# Reading the interface between a minibinder and an archaeal phosphoribosyltransferase domain

The target is a phosphoribosyltransferase domain-containing protein from a Candidatus Bathyarchaeota archaeon, possibly shown here as a single domain.

Target sequence: MKRVSLDGRRLAILDWPDVSKLCLKLWLKASGRFNPDLVVAVLKGGFPVGLWLASLYGKPLAFLQIKHYRWWHRRSKPVLLRGLSFQVEGLRVLLVDDVVDSGETLKLAFSHLKLRKVKALKAAVLHVKPWRRFQPDYYVEETADWIVYPWEKQELLLELLREGKASGKFLEKLGLEISRSAFPRLV

Starting binder, 67 residues: MRLEELAAKFEEFTEAFFEFMDIADDAIERGEDSEDIDIVFEDFEEFAQFAQTKFSRFFRRLLRRLR

Folding the sequences together gives this model.
């Protein structure tokens, strides 16, 4: 993990080994206290966390898709785009995501799952921000830093280049790369 | 040795998934048809359950060895 300053903001830049260690620590915190029937991950950032935790628990994995629309007129408000594909009534559910910032995403996910009459519901994330308005049951680290997960590096790189805030050479030095384009089609 | 290989494949798969998701999100924002994207998400959920089963067996064996 690298910590850097950019435009007066502190960034914590994670690689995949960092995420793996955080997921294991998160599971160790939760597994002695909660035994879910189902792990539910908030896409997109919750996917790696959900896959790690569901695999460590030996339990099924399901997804919720929630997006923050930032139309130019603009209030960022989370909207549930894709709910669960099967019944969760009476199940013990562990809801996972990568980070709690404002908490609006997890509030929406929590409310949705409560309406589905789950038997028990807990939330687990890797990181929380000090200003969060939602408190997860389990987390690994609290930080005010801007966290850059491995899956966010390309988006960050493009944003910084658009704003003219960093050269390509500077961003390569930080381990940010522009192009990872080809995912082979399944079929 | 096999653990490191599997972890590397997990990372490659996860990164490819995020790249696919970014392409799909861009297509939706341009107003392209999202029905094929929804079908891929349903197939992805099925694939993730299969992958989770394989990783679950592997991680449980690893945890027993580490004690």
């Amino acid at each position: 993990m690298k910590r850097v300053s950019l435009d007066g903001r502190r960034l914590a830049i994670l690689d995949w080994p960092d995420v793996s260690k955080l997921c294991l620590k998160l599971w160790l915190k939760a597994s002695g206290r909660f035994n879910p029937d189902l792990v539910v991950a908030v896409l997109k950032g919750g996917f790696p966390v959900g896959l790690w935790l569901a695999s460590l628990y030996g339990k099924p994995l399901a997804f919720l898709q929630i997006k923050h629309y930032r139309w130019w007129h603009r209030r960022s408000k989370p909207v549930l785009l894709r709910g669960l594909s099967f019944q969760v009534e009476g199940l013990r559910v562990l809801l996972v995501d990568d980070v709690v910032d404002s908490g609006e995403t997890l509030k929406l996910a929590f409310s949705h799952l409560k309406l589905r009459k789950v038997k028990a519901l807990k939330a687990a994330v890797l990181h929380v921000k000090p200003w969060r308005r939602f408190q997860p049951d389990y987390y690994v680290e609290e930080t005010a830093d801007w966290i850059v997960y491995p899956w966010e590096k390309q988006e960050l790189l493009l944003e910084l280049l658009r704003e003219g805030k960093a050269s390509g050479k500077f961003l390569e030095k930080l381990g940010l790369e522009i192009s990872r384009s080809a995912f082979p089609r399944l079929v | 040795m096999r653990l490191e290989e599997l972890a590397a494949k997990f990372e490659e798969f996860t990164e490819a998934f995020f790249e696919f998701m970014d392409i799909a999100d861009d297509a939706i924002e341009r107003g392209e048809d999202s029905e094929d994207i929804d079908i891929v998400f349903e197939d992805f959920e099925e694939f993730a359950q299969f992958a989770q089963t394989k990783f679950s067996r592997f991680f449980r064996r690893l945890l027993r060895r580490l004690r």

The binder lays two helices against the target. Helix 1 covers target Trp16, Phe47 and Pro48, and its Asp22 and Asp25 form salt bridges with the target's lysines. Helix 2 runs from target Arg82 past Phe63 to Trp52, Ser55 and Leu56.

Every structure and outcome here is computed, and none is measured. Each mutant alters the binder and is compared with its parent, the best design up to that point.

## Binder aromatics and the start of helix 1

The first mutant combines p.Phe13Leu and p.Phe41Leu. Binder Phe13 rests on target Phe47, and binder Phe41 on target Leu43 and Arg82. Is this a stronger or weaker predicted binder than the parent?

Prediction: neither, about on par, so the parent stays. Leu13 has no lasting contact, Leu41 only grazes target Gln65 and Arg82, and binder Asp38 loses its salt bridge to that arginine. Neither ring appears essential.

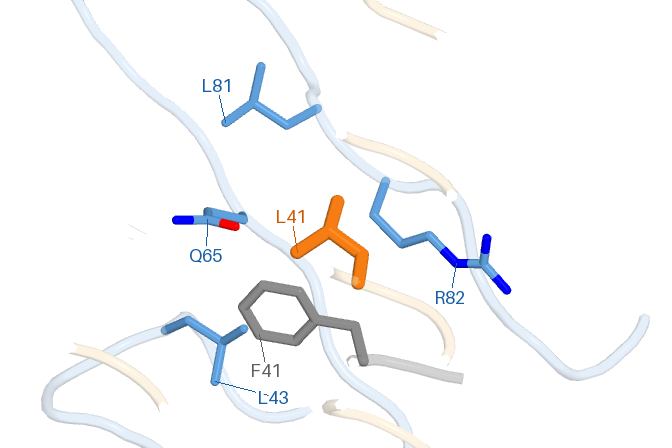
Close-up of p.Phe41Leu near target Leu43, Gln65, Leu81 and Arg82, with the old side chain gray, the new one orange and target residues blue. Only one of the repeated predictions is pictured each time, with dashes for its possible hydrogen bonds; only those that persist from model to model count as bonds in the text.

Next come p.Phe10Arg and p.Glu19Leu. Binder Phe10 lies against target Leu51 and Trp52, while binder Glu19 just brushes target Arg180. Would this mutant be a stronger or a weaker candidate for binding?

Prediction: weaker, it seems, and it is set aside. No reliable bound arrangement emerges. Putting a charge into a hydrophobic contact at position 10 is a plausible cause, but the mutations are not tested separately.

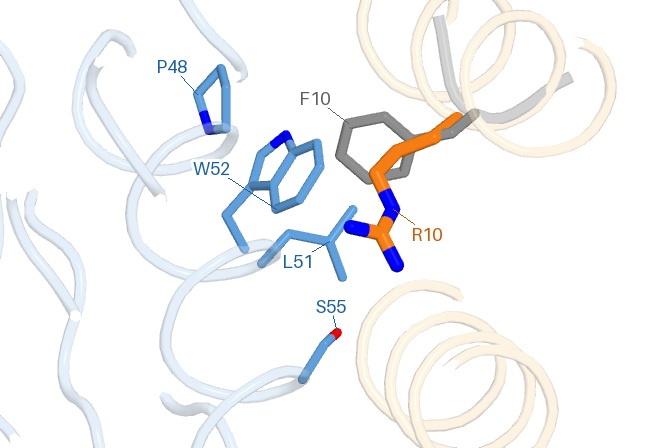
Close-up of p.Phe10Arg with target Pro48, Leu51, Trp52 and Ser55.

The mutation p.Ala7Ile enlarges a binder residue that makes no consistent contact with the target. Which bin does it belong in: stronger binder, weaker binder or no change?

Prediction: stronger binder, by a wide margin, and it becomes the parent. Ile7 reaches target Trp16, Pro17 and Ser20, probably covering surface that alanine is too short to bury. Other contacts shift too: binder Phe55 gains target Trp52, while binder Phe13 and Thr14 leave target Phe47.

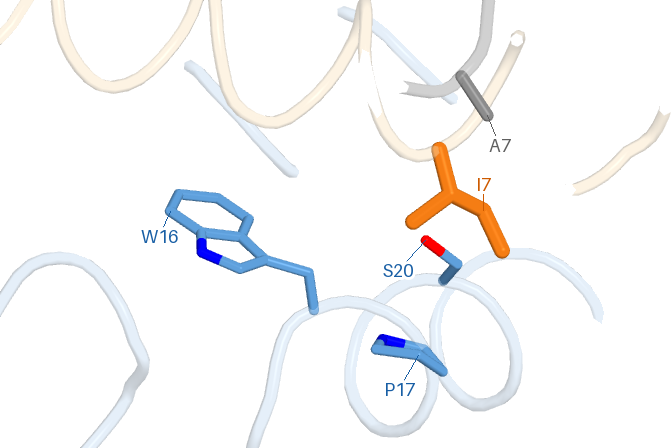
Close-up of p.Ala7Ile with target Trp16, Pro17 and Ser20.

## The middle of both helices

Binder Ala48 sits against target Phe63. Does modelled binding survive p.Ala48Ser intact?

Prediction: no, it weakens, and Ala48 stays. Serine still touches the ring, and new polar links elsewhere, including binder Glu29 to target Lys67, do not rescue the mutant. A hydroxyl may be poorly satisfied against this nonpolar surface, and serine also favors helices less than alanine does.

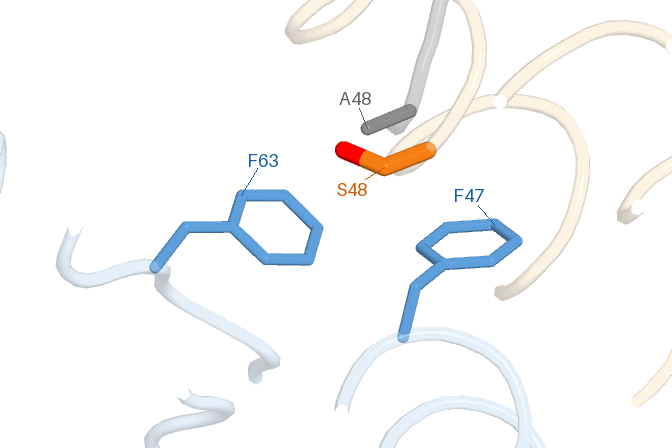
Close-up of p.Ala48Ser with target Phe47 and Phe63.

Now take p.Thr14Asp with p.Phe17Tyr. Binder Thr14 touches target Trp16, Pro48 and Trp151, and binder Phe17 meets target Leu43, Lys44 and Phe47. Does the mutant retain, exceed or fall short of the parent's predicted binding?

Prediction: it falls far short and is dropped. The binder has no dependable placement on the target. Both mutations add polarity to a largely hydrophobic contact, so either could carry a cost for shedding water.

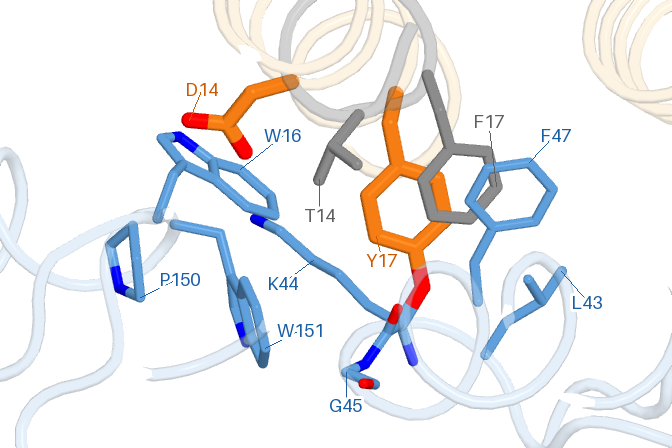
Close-up of p.Thr14Asp and p.Phe17Tyr with target Trp16, Leu43, Lys44, Phe47 and Trp151.

In the current parent, binder Gln49 has no persistent target partner. Is p.Gln49Glu expected to give a stronger or weaker binder?

Prediction: neither, about level with the parent, which is kept. Glu49 finds no partner either, so the added charge probably stays in solvent.

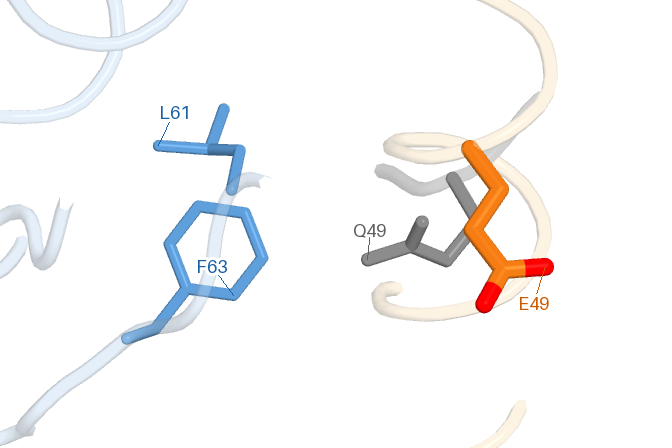
Close-up of p.Gln49Glu with target Leu61 and Phe63.

The following mutant pairs p.Glu15Phe with p.Gln52Trp. Binder Glu15 leans on target Trp16. Binder Gln52 touches target Leu51 and Leu61 and hydrogen-bonds to the backbone of target Lys59. Would the pair make a stronger or a weaker candidate?

Prediction: much weaker, it seems, so neither is kept. Phe15 still meets target Trp16, and Trp52 of the binder spreads over target Leu51, Ala54, Ser55 and Leu61. However, the backbone hydrogen bond disappears, and binder Phe44 leaves target Phe63. The lost bond may matter, though Phe15 could share the blame.

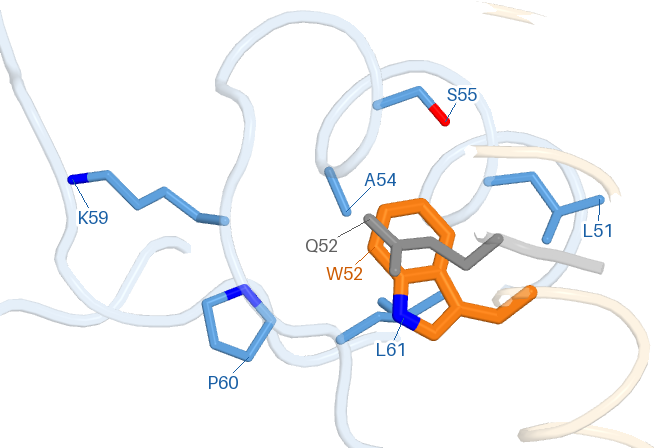
Close-up of p.Gln52Trp with target Leu51, Ala54, Ser55, Lys59 and Leu61.

The mutation p.Phe44Ala removes a binder ring that contacts target Leu43 and Phe63. How would you sort it: stronger binder, weaker binder or no change?

Prediction: stronger binder, and the new parent. Ala44 makes no regular contact in this mutant, while binder Thr14 trades target Trp151 for Phe47. These contacts do not explain the gain. Perhaps the large ring crowds the interface and alanine lets the helices settle.

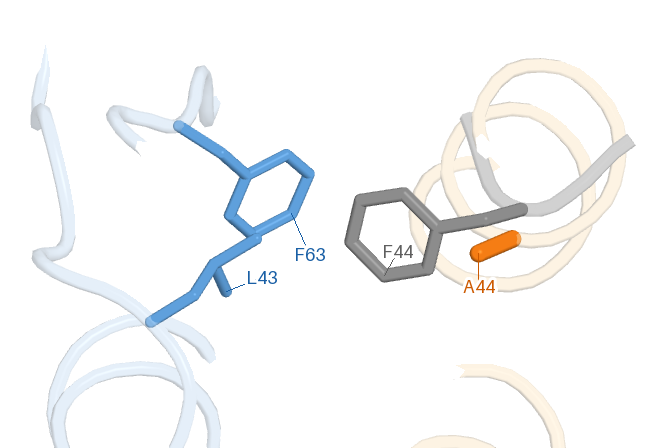
Close-up of p.Phe44Ala with target Leu43 and Phe63.

Binder Glu11 lies against target Trp16 and hydrogen-bonds to it. Does modelled binding survive the charge reversal p.Glu11Arg?

Prediction: yes, intact, and the parent is unchanged. Arg11 stays against the tryptophan and exchanges the hydrogen bond for a salt bridge with target Glu177. The two interactions may be worth about the same.

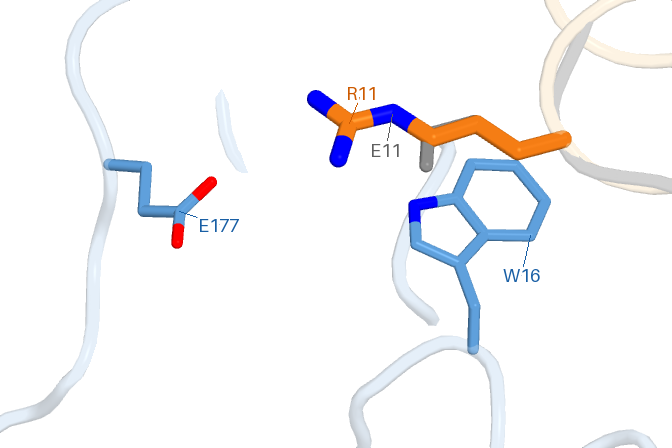
Close-up of p.Glu11Arg with target Trp16 and Glu177.

## Toward the ends of the interface

Consider p.Ser56Ala with p.Phe59Ile. Binder Ser56 hydrogen-bonds to target Ser55, and binder Phe59 rests on target Trp52 and Leu56. Does the mutant retain, exceed or fall short of the parent's predicted binding?

Prediction: it exceeds it, and both mutations carry forward. Ala56 nestles against target Ser55, Ile59 touches target Trp52, Ser55 and Leu56, and binder Gln52 gains a hydrogen bond to the backbone of target Ala54. Compact nonpolar side chains may let helix 2 sit closer, though the credit cannot be divided.

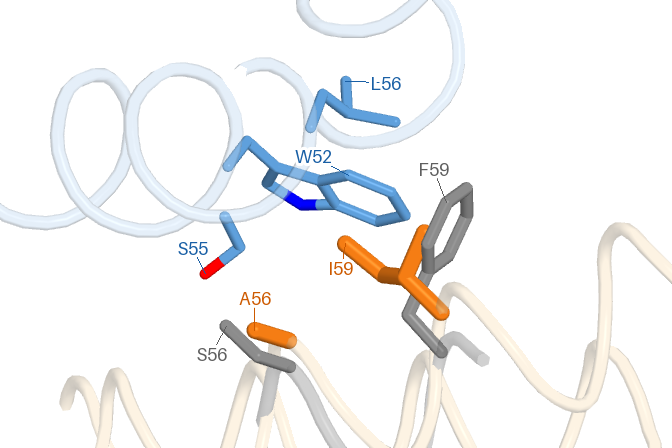
Close-up of p.Ser56Ala and p.Phe59Ile with target Trp52, Ser55 and Leu56.

Binder Phe41 now lies against target Gln65 and Arg82. Is p.Phe41Tyr a stronger or weaker predicted binder than the parent?

Prediction: neither, roughly equal, so Phe41 stays. Tyrosine keeps the same neighbors, and its hydroxyl appears to add little here.

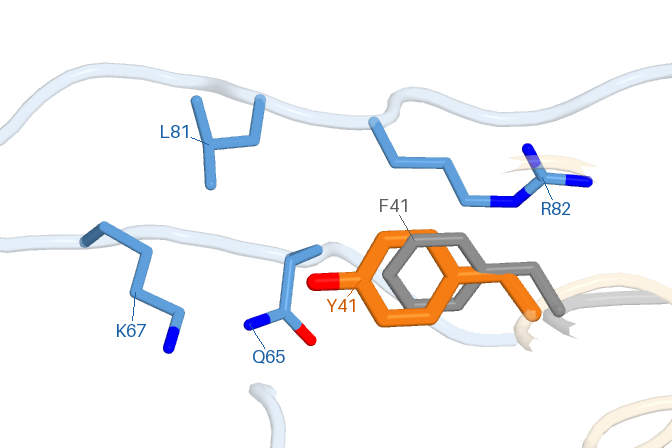
Close-up of p.Phe41Tyr with target Gln65, Lys67, Leu81 and Arg82.

The mutation p.Ile59Leu reshapes the binder side chain that touches target Trp52, Ser55 and Leu56. Would it be a stronger or a weaker candidate?

Prediction: neither; it seems equivalent, and Ile59 remains. Leu59 loses the tryptophan but keeps the other partners, while binder Phe55 picks up target Ser55. Either aliphatic shape appears to fit.

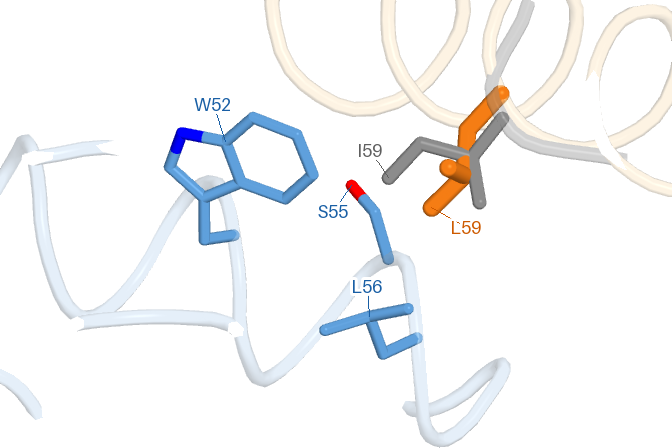
Close-up of p.Ile59Leu with target Trp52, Ser55 and Leu56.

Next are p.Ile7Asp and p.Phe41Asp. Binder Ile7 covers target Trp16, Pro17 and Ser20, and binder Phe41 meets target Gln65 and Arg82. Which bin fits: stronger binder, weaker binder or no change?

Prediction: weaker binder, and it is discarded. Asp7 touches target Pro17 and hydrogen-bonds to Ser20 but gives up Trp16. Asp41 forms a salt bridge with target Arg82, while binder Asp38 loses its own. Given the earlier gain from Ile7, lost hydrophobic cover there is a likely contributor, although Asp41 may also cost something.

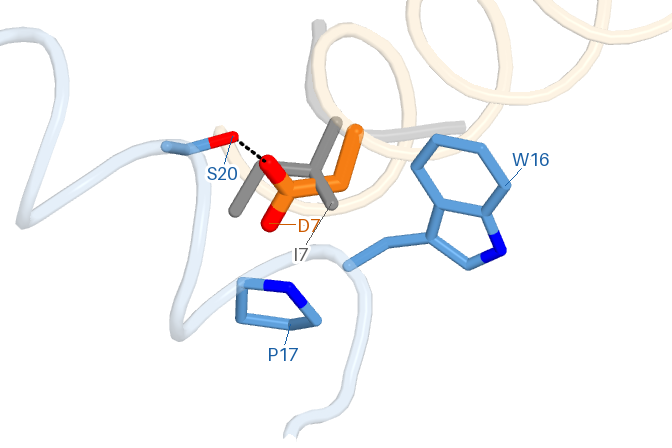
Close-up of p.Ile7Asp with target Trp16, Pro17 and Ser20.

Binder Leu6 rests on target Trp52. Does modelled binding survive p.Leu6Arg intact?

Prediction: no, it weakens, so Leu6 is retained. Arg6 fails to hold any target contact, and new packing by binder Leu62 and Leu63 does not make up the difference. This tryptophan seems to prefer a nonpolar neighbor here.

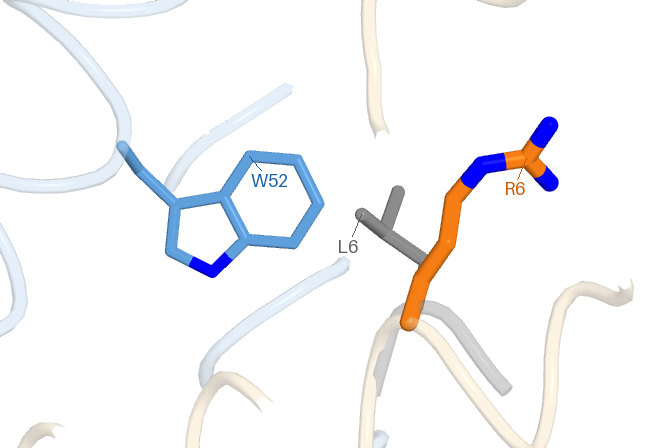
Close-up of p.Leu6Arg with target Trp52.

## Along the target's strands and adjoining loop

The mutation p.Phe41Val shrinks the binder side chain lying on target Gln65 and Arg82. Does it retain, exceed or fall short of the parent's predicted binding?

Prediction: it retains it, and the parent stands. Val41 touches target Phe63 and Arg82, while binder Met21 reaches target Gln65. Small rearrangements seem to accommodate different sizes at position 41.

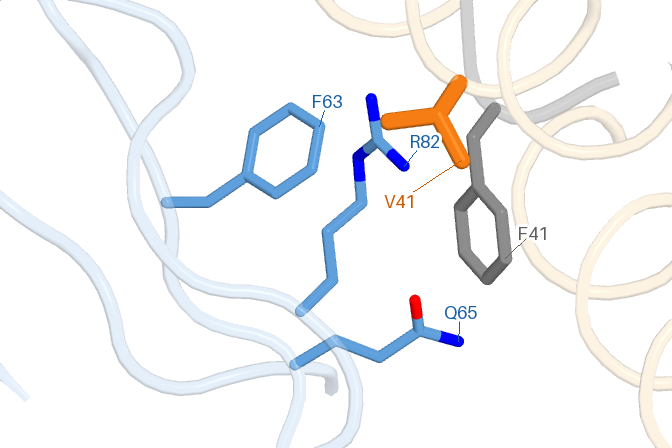
Close-up of p.Phe41Val with target Phe63, Gln65 and Arg82.

Now p.Phe41Tyr is combined with p.Gln52Arg. Binder Phe41 contacts target Gln65 and Arg82. Binder Gln52 touches target Leu51 and Ala54 and hydrogen-bonds to the backbone of target Ala54 and Lys59. Is this a stronger or weaker predicted binder than the parent?

Prediction: stronger, and both mutations are adopted. Tyr41 adds target Phe63 and a hydrogen bond to Gln65. Arg52 extends along target Ala54, Ser55, Lys59 and Leu61, keeps the bond to the Lys59 backbone and adds a backbone hydrogen bond with Ser55. Since p.Phe41Tyr alone makes no difference in the same parent, arginine probably drives the gain, possibly helped by the tyrosine. Its long chain can pack while its tip donates hydrogen bonds.

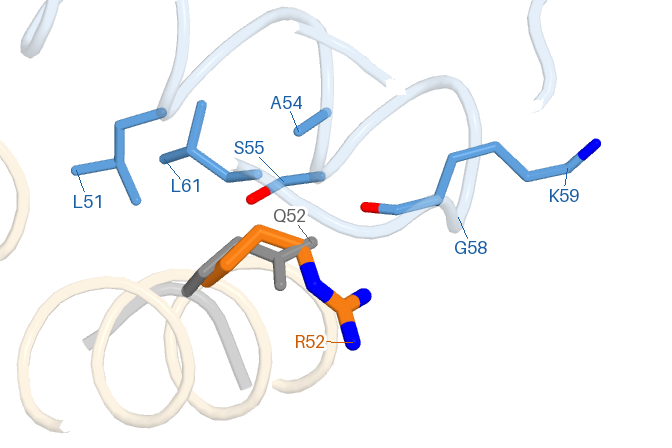
Close-up of p.Gln52Arg with target Ala54, Ser55, Gly58, Lys59 and Leu61.

## What the target wants from a binder

That last mutant is the best design overall, with a confidently modelled interface and far stronger predicted binding than the start. It carries p.Ala7Ile, p.Phe41Tyr, p.Phe44Ala, p.Gln52Arg, p.Ser56Ala and p.Phe59Ile.

Final binder: MRLEELIAKFEEFTEAFFEFMDIADDAIERGEDSEDIDIVYEDAEEFAQFARTKFARFIRRLLRRLR

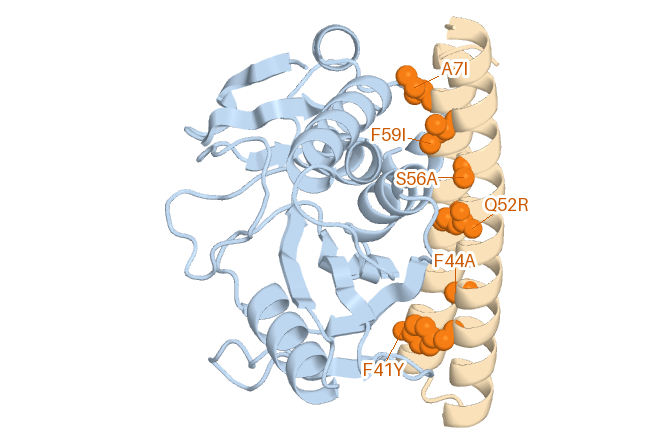
The final complex, with the target pale blue, the binder pale orange and side chains that differ from the start shown as orange spheres.

On helix 1, the predictions favor hydrophobic cover: binder Ile7 over target Trp16 and Pro17, and binder Leu6 against target Trp52. Binder Phe10, Thr14 and Phe17 appear worth preserving, though each is tested only in a pair. Binder Phe18 and the salt bridges from Asp22, Asp25 and Asp38 to target Lys44, Lys67 and Arg82 also line the interface, but are never mutated.

On helix 2, the predictions favor alanine at binder positions 44 and 48 near target Phe63, and Ala56 together with isoleucine or leucine at 59. Position 52 seems to suit a long hydrogen-bond donor that reaches the backbone of target Lys59, with arginine faring best alongside Tyr41. Binder positions 11, 13, 41 and 49 tolerate some variation.

The predictions argue against adding charges or hydroxyls to the hydrophobic core of the contact, against a bulky ring at binder position 44, and against pairing aromatics at 15 and 52. Extra contacts or a new salt bridge do not by themselves raise predicted binding.